The target is uS8, a protein of the small ribosomal subunit. Its site for this antibody Fv centers on a loop rich in glycine and nonpolar residues, bordered by acidic side chains in one area and basic ones in another. Every statement here about structure or binding comes from computation, and none from measurement.

Target sequence: MSMQDPIADMLTRIRNGQAASKVAVSMPSSKLKVAIAKVLKEEGYITGYSVAGDVKPELEIELKYFQGKPVVELIQRVSRPGLRIYKRTTDLPKVMGGLGVAIVSTSKGVMTDRAARKASMGGEIICYVA

Starting Fv: VH: QITLKESGPTLVKPTQTLTLTCTFSGFSSSSEESDDSWIRQPPGKALEWLASIDHDDDKRNNPSLKSRLTVTKDTSKNQVVLTMTNMDPVDTATYYCARMTHTKERSSFRSVWGQGTLVTVSS VL: DIQMTQSPSSLSTSVGDRVTITCRASQGIYALLAWYQQKPGKAPKLLIYAATKLLSGVASRFSGSGSGTDFTFTISSLQPEDVATYFCQQLDSNSYTFGQGTKLEIK

Co-folded model of the target and the binder:
């Protein structure tokens, strides 16, 4: 658990929380998790997020539904600690014809594949969301 | 309801350039995100994706054909245009245009296809 | 390119029977797979996306499962109107490759 992929854990909590129709899910906060949550919020996949606590901050993610159905229909870890996946700008994936997103970690921060292409940047493919 | 219709020549000689137009009618609001594709199907064979262009004018071509393909969009005419150079009899197929869309709220996903147009390449 | 291999290439069975069609990707594609139905003389119709998600208006007898390389499309109880050719499509690579199709007929 602690030696495993904390980002895969984050994505699994989101997926399971939606399957159980939860209002929100919580996890230990990290800069990378917050950056991913920011992209998810900006792209309309979650309602919001917040960080609370001084010593051991917790990240809370407010899950999003429309007419009782989860808005996130696919959320999938791509790069993993045992097998990192990096792509050049020209090789950045386009998820479901652009109707989904790839979340990319670049030297200028965490962003969507679309934003990374506009900035002419490649990076590590963190996850797909659709 | 949105509908798609392919138009262009049905007979093309080898080496000529094919230009096909997909015309969209019955438009919904501009708040939707979309991706428009050209797909072909030789008689009795599998579907083959050719090219796509999305609502932000981001384009992709099938790598095996990319030098032959150009896709463009004319929003003022509600059209997406495919140009395919150096046609050969093996390119004889039914050509379809298709649109995939979802709302910005990510609440629904739709896929709509045109009826297709058969293009025959022969001398 | 990611190759998609469908099995079987054709199938003939009876109304009410369970139908299973498989699709295998030459490399992992996560859950980025779609299933289409194409009736003779008609354009394909998307039934399932993201391997398991039915489009609105698609009958509940249709289902999809799988992730990674192995995917299954199921019709729980075959109806006469389900006579068609079925295709899978991977949506993970820039080539968006289709399977070769499975022709479904009724005995």
């Amino acid at each position: 658990m602690s030696m495993q992929d904390p980002i895969a854990d984050m994505l699994t909590r989101i997926r399971n929380g939606q399957a159980a129709s939860k209002v929100a899910v919580s996890m230990p906060s990290s800069k990378l998790k917050v950056a991913i949550a920011k992209v998810l919020k900006e792209e309309g996949y979650i309602t919001g997020y917040s960080v609370a606590g001084d010593v051991k901050p917790e990240l809370e993610i407010e899950l999003k539904y429309f007419q009782g159905k989860p808005v996130v229909e696919l959320i999938q870890r791509v790069s993993r600690p045992g097998l990192r996946i990096y792509k050049r700008t020209t090789d950045l994936p386009k998820v479901m014809g652009g109707l989904g997103v790839a979340i990319v970690s670049t030297s200028k921060g965490v962003m969507t594949d679309r934003a990374a292409r506009k900035a002419s940047m490649g990076g590590e493919i963190i996850c797909y969301v659709a | 309801q949105i509908t798609l219709k392919e138009s262009g020549p049905t007979l093309v000689k080898p080496t000529q350039t094919l230009t096909l137009t997909c015309t969209f009618s019955g438009f919904s609001s501009s708040s939707e995100e979309s991706d428009d594709s050209w797909i072909r199907q030789p008689p009795g064979k599998a579907l083959e994706w050719l090219a796509s262009i999305d609502h932000d004018d981001d384009k992709r071509n099938n790598p095996s054909l990319k030098s032959r393909l150009t896709v463009t969009k004319d929003t003022s005419k509600n059209q997406v245009v495919l140009t395919m150079t150096n046609m050969d009899p093996v390119d004889t197929a039914t050509y379809y245009c298709a649109r995939m869309t979802h709302t910005k709220e990510r609440s629904s996903f739709r896929s709509v296809w045109g009826q297709g147009t058969l293009v025959t390449v022969s001398s | 390119d990611i190759q998609m291999t469908q099995s079987p290439s054709s199938l003939s069975t009876s109304v009410g029977d369970r139908v299973t069609i498989t699709c295998r990707a030459s490399q992992g594609i996560y859950a980025l797979l779609a299933w289409y139905q194409q009736k003779p003389g008609k354009a394909p119709k998307l039934l399932i996306y993201a391997a398991t998600k039915l489009l609105s208006g698609v009958a509940s007898r249709f289902s999809g499962s799988g992730s990674g390389t192995d995917f299954t499309f199921t019709i729980s109880s075959l109806q006469p109107e389900d006579v068609a050719t079925y295709f899978c499509q991977q949506l993970d690579s820039n080539s968006y490759t289709f399977g070769q199709g499975t022709k479904l007929e009724i005995k």

Binder residues carry HC or LC for the heavy or light chain, and residues without a prefix belong to the target. Numbering runs sequentially along each chain. Each mutant is built on and compared with the baseline, the best design so far.

The first mutant is HC H102R in CDR-H3, where the histidine rests on L99 and hydrogen-bonds to its backbone. It is predicted to bind better and becomes the baseline. Arginine keeps both contacts and adds a salt bridge to E73, while HC D35 gains one to K94. A long, positive side chain probably helps by reaching the acid without leaving L99.

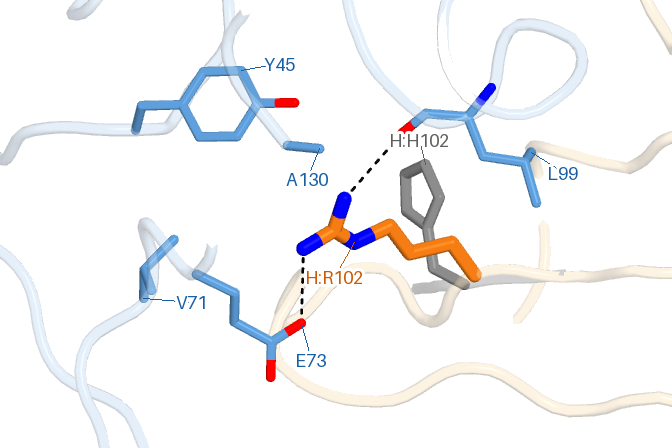
HC H102R is shown with the old side chain gray, the new one orange, and target residues including E73 and L99 blue. Throughout, dashed lines are the polar contacts of just the one model drawn; the text counts only contacts that most of the models share.

HC D35L replaces the CDR-H1 aspartate that pairs with K94 and lies against G97, while LC Y96Q replaces a CDR-L3 tyrosine that grazes both. Predicted affinity is about the same, so the baseline stays. Leucine contacts G97 and L99, perhaps offsetting the lost salt bridge, and glutamine only brushes G97.

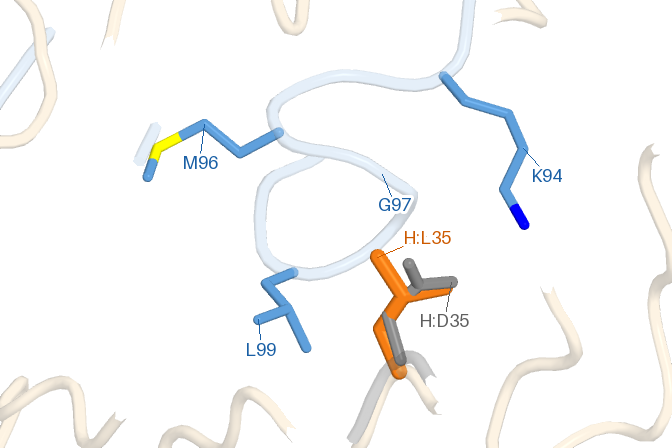
HC D35L appears with K94, M96, G97 and L99.

LC S93G removes a CDR-L3 side chain with no lasting target contact. Predicted binding hardly changes. Glycine forms a backbone hydrogen bond with K94, but its added flexibility may cancel the benefit.

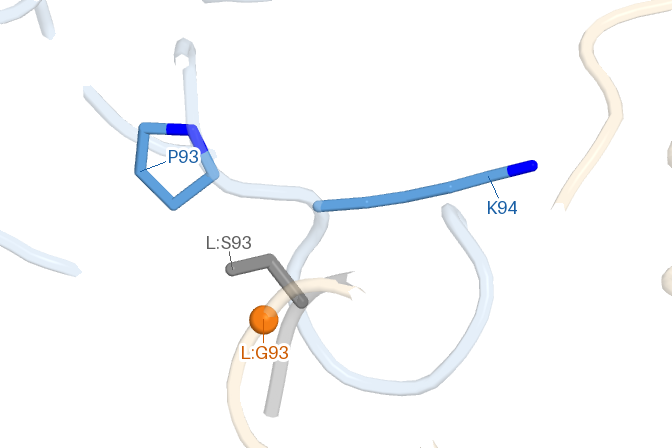
LC S93G is drawn beside P93 and K94.

The next mutant combines HC E33K, at a CDR-H1 residue that skims G98 and L99, with LC L91M, at a CDR-L3 residue lightly touching K94 and M96. Predicted affinity is higher, and both swaps join the baseline. Lysine pairs with E43 and lies on L99, though it also nears the positive R114, and HC D35 loses its salt bridge. Methionine settles against M96, and their backbones hydrogen-bond. Either the new charge pair or the closer fit to the loop could explain the gain.

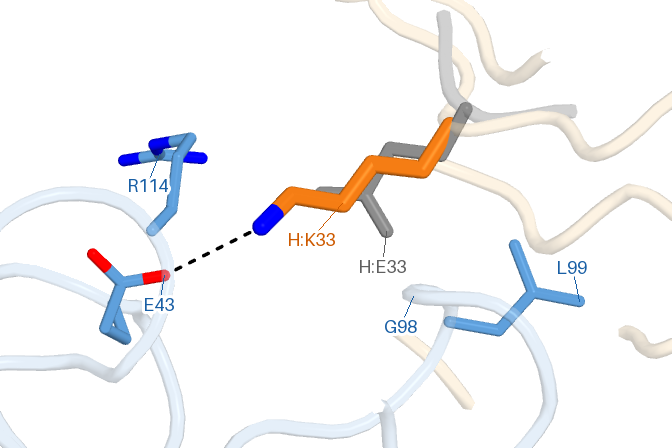
HC E33K sits among E43, G98, L99 and R114.

HC S34T and LC N94M alter two marginal contacts, the serine's with L99 and the asparagine's with T90 and L92 through K94. By the model, binding is about as likely as before, and neither swap is kept. Threonine remains peripheral, while methionine leans on K94 and LC D92 gains hydrogen bonds to K94 and Y128. Extra contacts evidently need not improve a design.

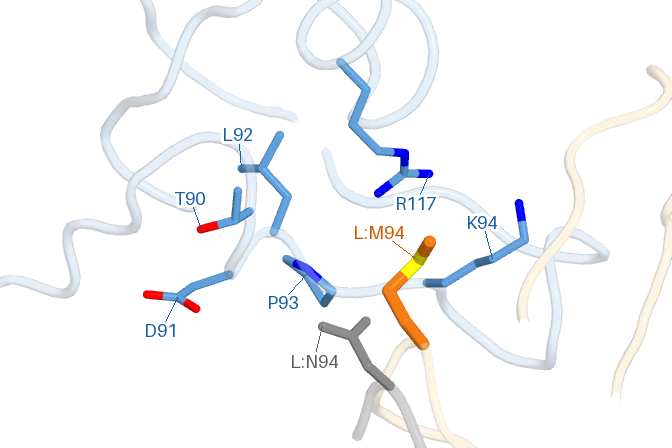
LC N94M is shown with T90 through K94 and R117.

HC D58N changes a CDR-H2 aspartate paired with K94 and R117, and HC R102F changes the arginine that spans E73 and L99. This mutant is predicted to bind far worse. Phenylalanine still covers L99, but the salt bridges at both positions vanish, as do hydrogen bonds from HC R106 to E43 and Y45. Lost charge pairing is the likely cause, though each swap's share is unknown.

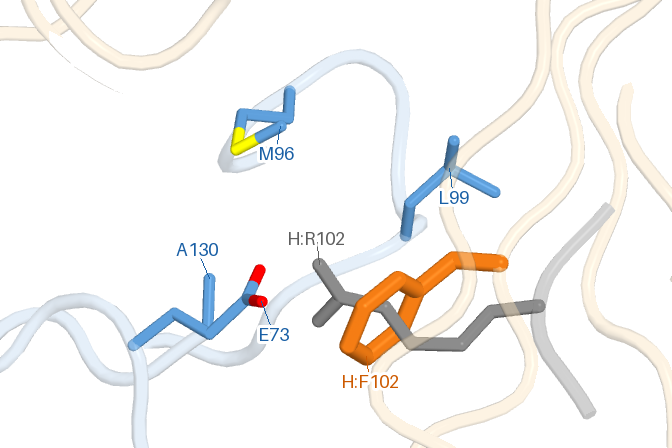
HC R102F appears with E73, M96, L99 and A130.

In HC D35G with HC T101Y, the original aspartate rests on G97 and the threonine just reaches L99. Predicted affinity is lower. Glycine scarcely meets the loop, tyrosine adds no firm contact, and HC R102 slips off L99. Since leucine is tolerated at HC 35, having a side chain there may matter, but the bulky tyrosine could also be responsible.

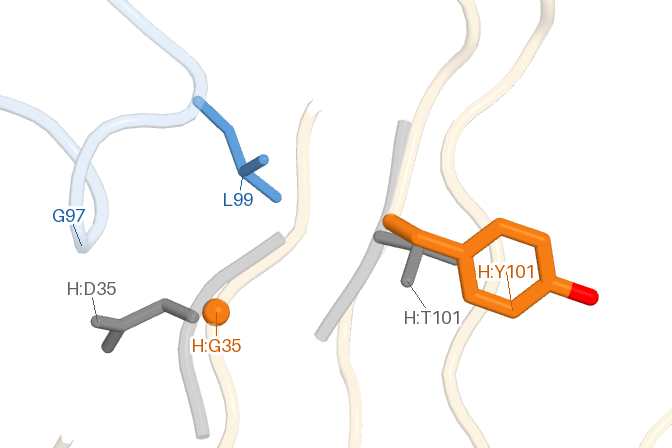
HC D35G and HC T101Y are drawn with G97 and L99.

HC R102H restores histidine where arginine meets E73 and L99, and HC E105V replaces a CDR-H3 glutamate lying against F66. Together they are predicted to weaken binding. Valine keeps the F66 contact, and histidine stays on L99 but offers E73 only a hydrogen bond. HC R106 also loses its hold on Y45 and the E43 backbone. Given the first mutant, the missing positive charge is the likelier cause.

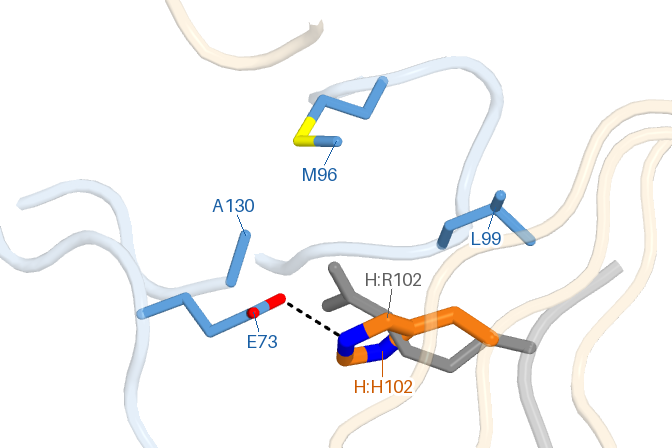
HC R102H is pictured near E73, M96, L99 and A130.

LC D92F puts an aromatic ring where a CDR-L3 aspartate lightly touches P93, K94 and Y128. The mutant is less likely to bind, by the model. Phenylalanine lies against Y128 and LC Y96 against G97, so the contacts do not explain the decline.

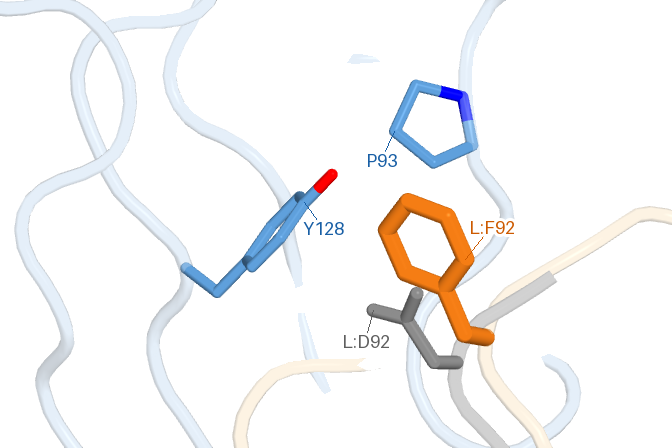
LC D92F is shown beside P93 and Y128.

HC R106K shortens a CDR-H3 residue that salt-bridges to E43, hydrogen-bonds to its backbone and to Y45, and lies across Y45 and V71. Predicted affinity holds steady. Lysine retains the packing and the backbone bond, suggesting that the other interactions add little, perhaps because HC K33 already pairs with E43.

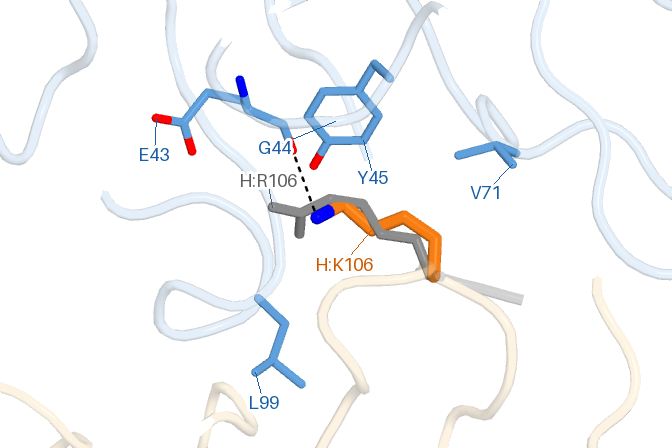
HC R106K appears with E43, G44, Y45, V71 and L99.

HC F109V trims a CDR-H3 side chain that covers M96 and L99. The mutant is predicted to bind about equally well. Valine reaches only L99, so a smaller nonpolar residue seems sufficient, possibly because the light chain also covers M96.

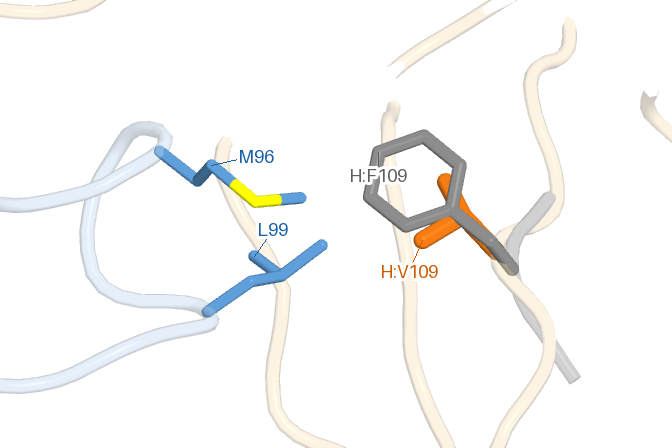
HC F109V is drawn with M96 and L99.

HC R102K exchanges the arginine on E73 and L99 for lysine. Predicted binding is essentially unchanged, and arginine stays in the baseline. Lysine preserves both the salt bridge and the packing, which suggests that this position needs a positive charge on a long chain more than arginine's particular shape.

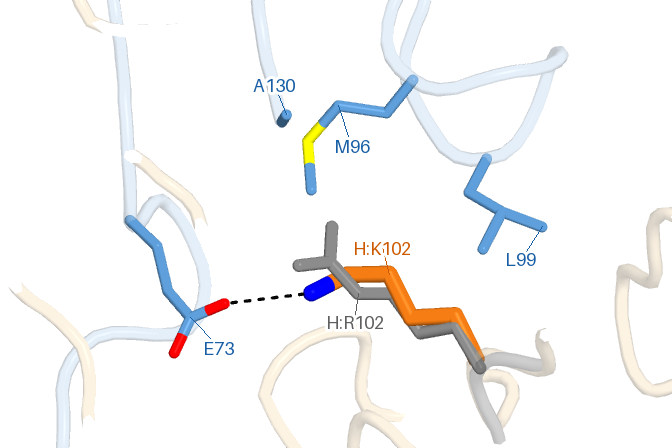
HC R102K sits near E73, M96, L99 and A130.

HC S34D places an acid where serine grazes L99, and HC R60K replaces a CDR-H2 arginine lying against the like-charged K94. Predicted affinity is far lower. Both new residues contact much what the old ones do, but LC L32 leaves V95 and LC M91 loses its backbone bond to M96. The pair may disturb how the Fv sits on the loop, although neither swap can be singled out.

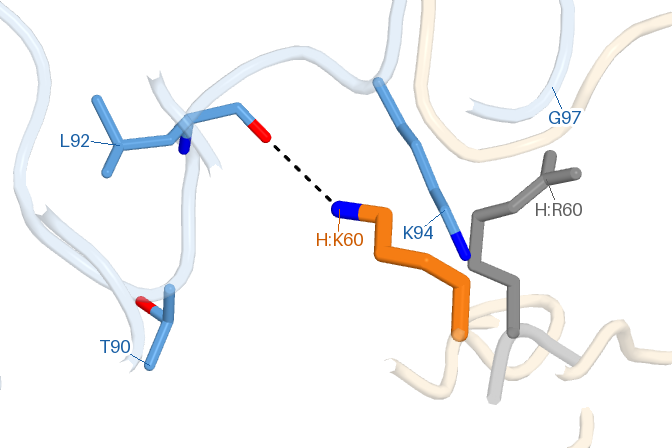
HC R60K is shown with T90, L92, K94 and G97.

LC N94H changes the asparagine that skims T90 and L92 through K94. The swap is predicted to leave binding much as it is. Histidine makes only glancing contact with T90, D91 and L92, consistent with a tolerant position at the rim.

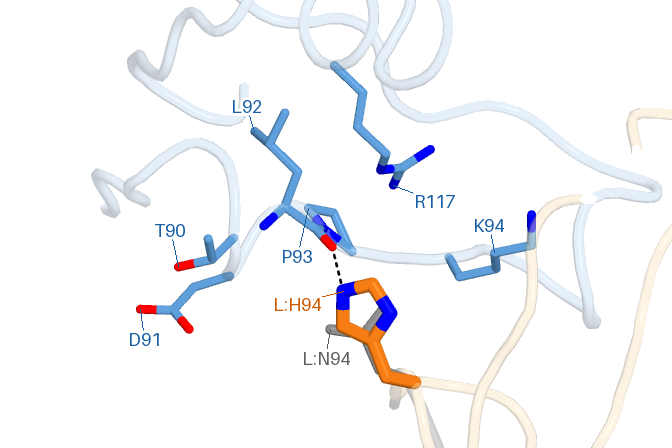
LC N94H appears alongside T90 through K94 and R117.

HC E105V now comes alone, replacing the glutamate against F66. There is little change in predicted affinity. Valine brushes F66 and V71, and HC R106 again lets go of Y45 and the E43 backbone. Because these losses are tolerated here, the decline in the earlier double mutant points to HC R102H.

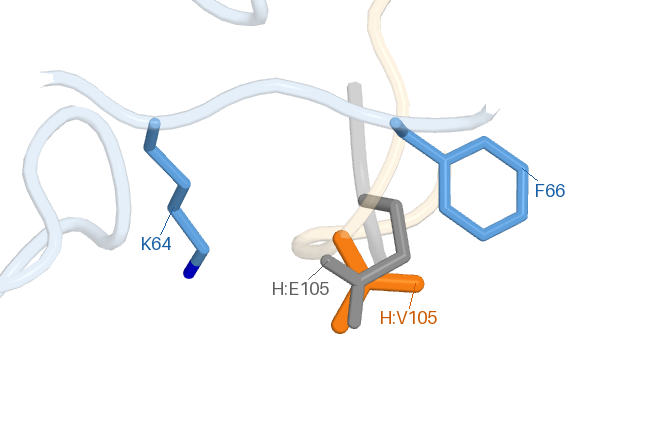
HC E105V is pictured with K64 and F66.

LC S93D introduces an acid where serine has a faint contact with K94. The mutant is predicted to bind worse. Aspartate finds no stable partner, LC L32 leaves V95 and M96, and LC M91 loses its backbone bond. New polar contacts elsewhere, including HC D35 with K94, apparently fail to compensate. As with HC S34D and HC R60K, a looser light-chain grip on the loop may be the cost.

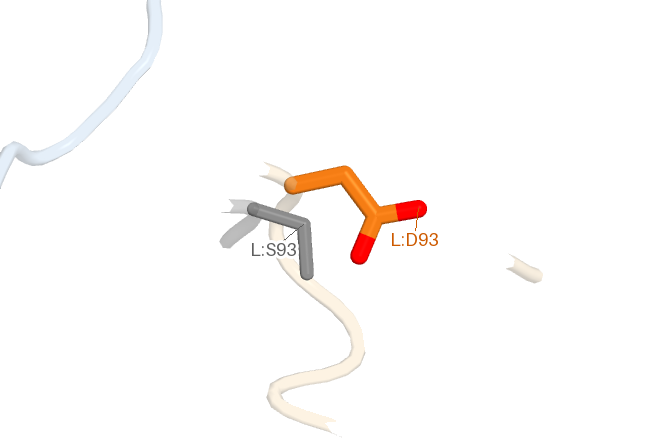
LC S93D is shown with no target residue close enough to draw.

HC H55F replaces a CDR-H2 histidine that grazes G98, and HC K104L replaces a CDR-H3 lysine with no persistent contact. The pair is predicted to strengthen binding and enters the baseline. Phenylalanine lies against R114, while leucine covers Y45 and V71. HC R102 gains a hydrogen bond to the V71 backbone as HC R106 gives up those to E43 and Y45. An aromatic ring suits arginine's flat, charged group, and leucine suits a nonpolar patch, so either swap may contribute.

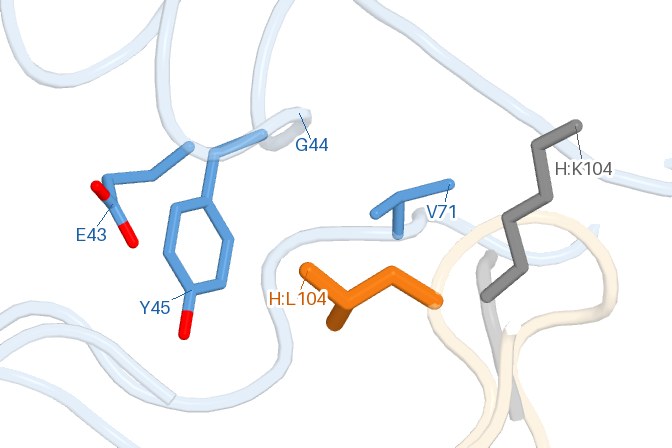
HC K104L is drawn with E43, G44, Y45 and V71, with the old binder superimposed on the new pose.

This mutant is the best design overall and is predicted to bind far better than the start. It carries HC E33K, HC H55F, HC H102R, HC K104L and LC L91M.

Final Fv: VH: QITLKESGPTLVKPTQTLTLTCTFSGFSSSSEKSDDSWIRQPPGKALEWLASIDFDDDKRNNPSLKSRLTVTKDTSKNQVVLTMTNMDPVDTATYYCARMTRTLERSSFRSVWGQGTLVTVSS VL: DIQMTQSPSSLSTSVGDRVTITCRASQGIYALLAWYQQKPGKAPKLLIYAATKLLSGVASRFSGSGSGTDFTFTISSLQPEDVATYFCQQMDSNSYTFGQGTKLEIK

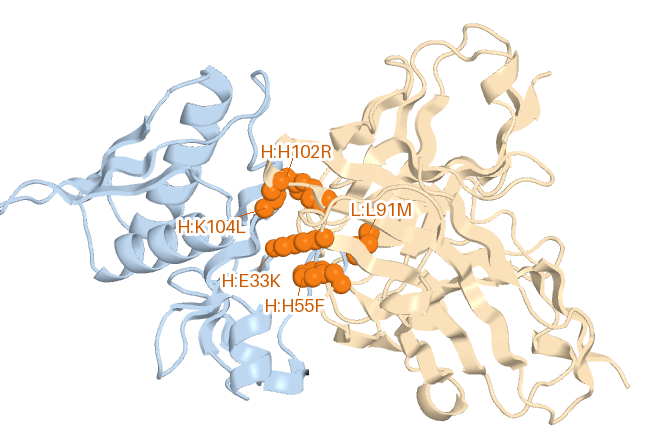
The whole final complex shows the target in pale blue, the binder in pale orange, and side chains that differ from the start as orange spheres.

The predictions favor a binder that matches the charges on both sides of the central loop. The clearest case is HC 102, where arginine or lysine pairs with E73 while covering L99. Lysine at HC 33 meets E43, and aspartates at HC 54, HC 56 and HC 58 face the basic cluster of K94, R114, R117 and K118.

They also favor close nonpolar packing: HC M100 and HC F109 on L99, LC L32 on V95 and M96, and LC M91 on M96 with its backbone hydrogen bond intact. Leucine at HC 104 covers Y45 and V71, and phenylalanine at HC 55 covers R114. Support for these last two comes only as a pair, as it does for HC K33 and LC M91.

Predicted binding tolerates lysine at HC 106, valine at HC 105 or HC 109, and histidine at LC 94. The changes to avoid are loss of the positive charge at HC 102, phenylalanine at LC 92 and aspartate at LC 93, along with the combinations HC D58N with HC R102F, HC D35G with HC T101Y, and HC S34D with HC R60K.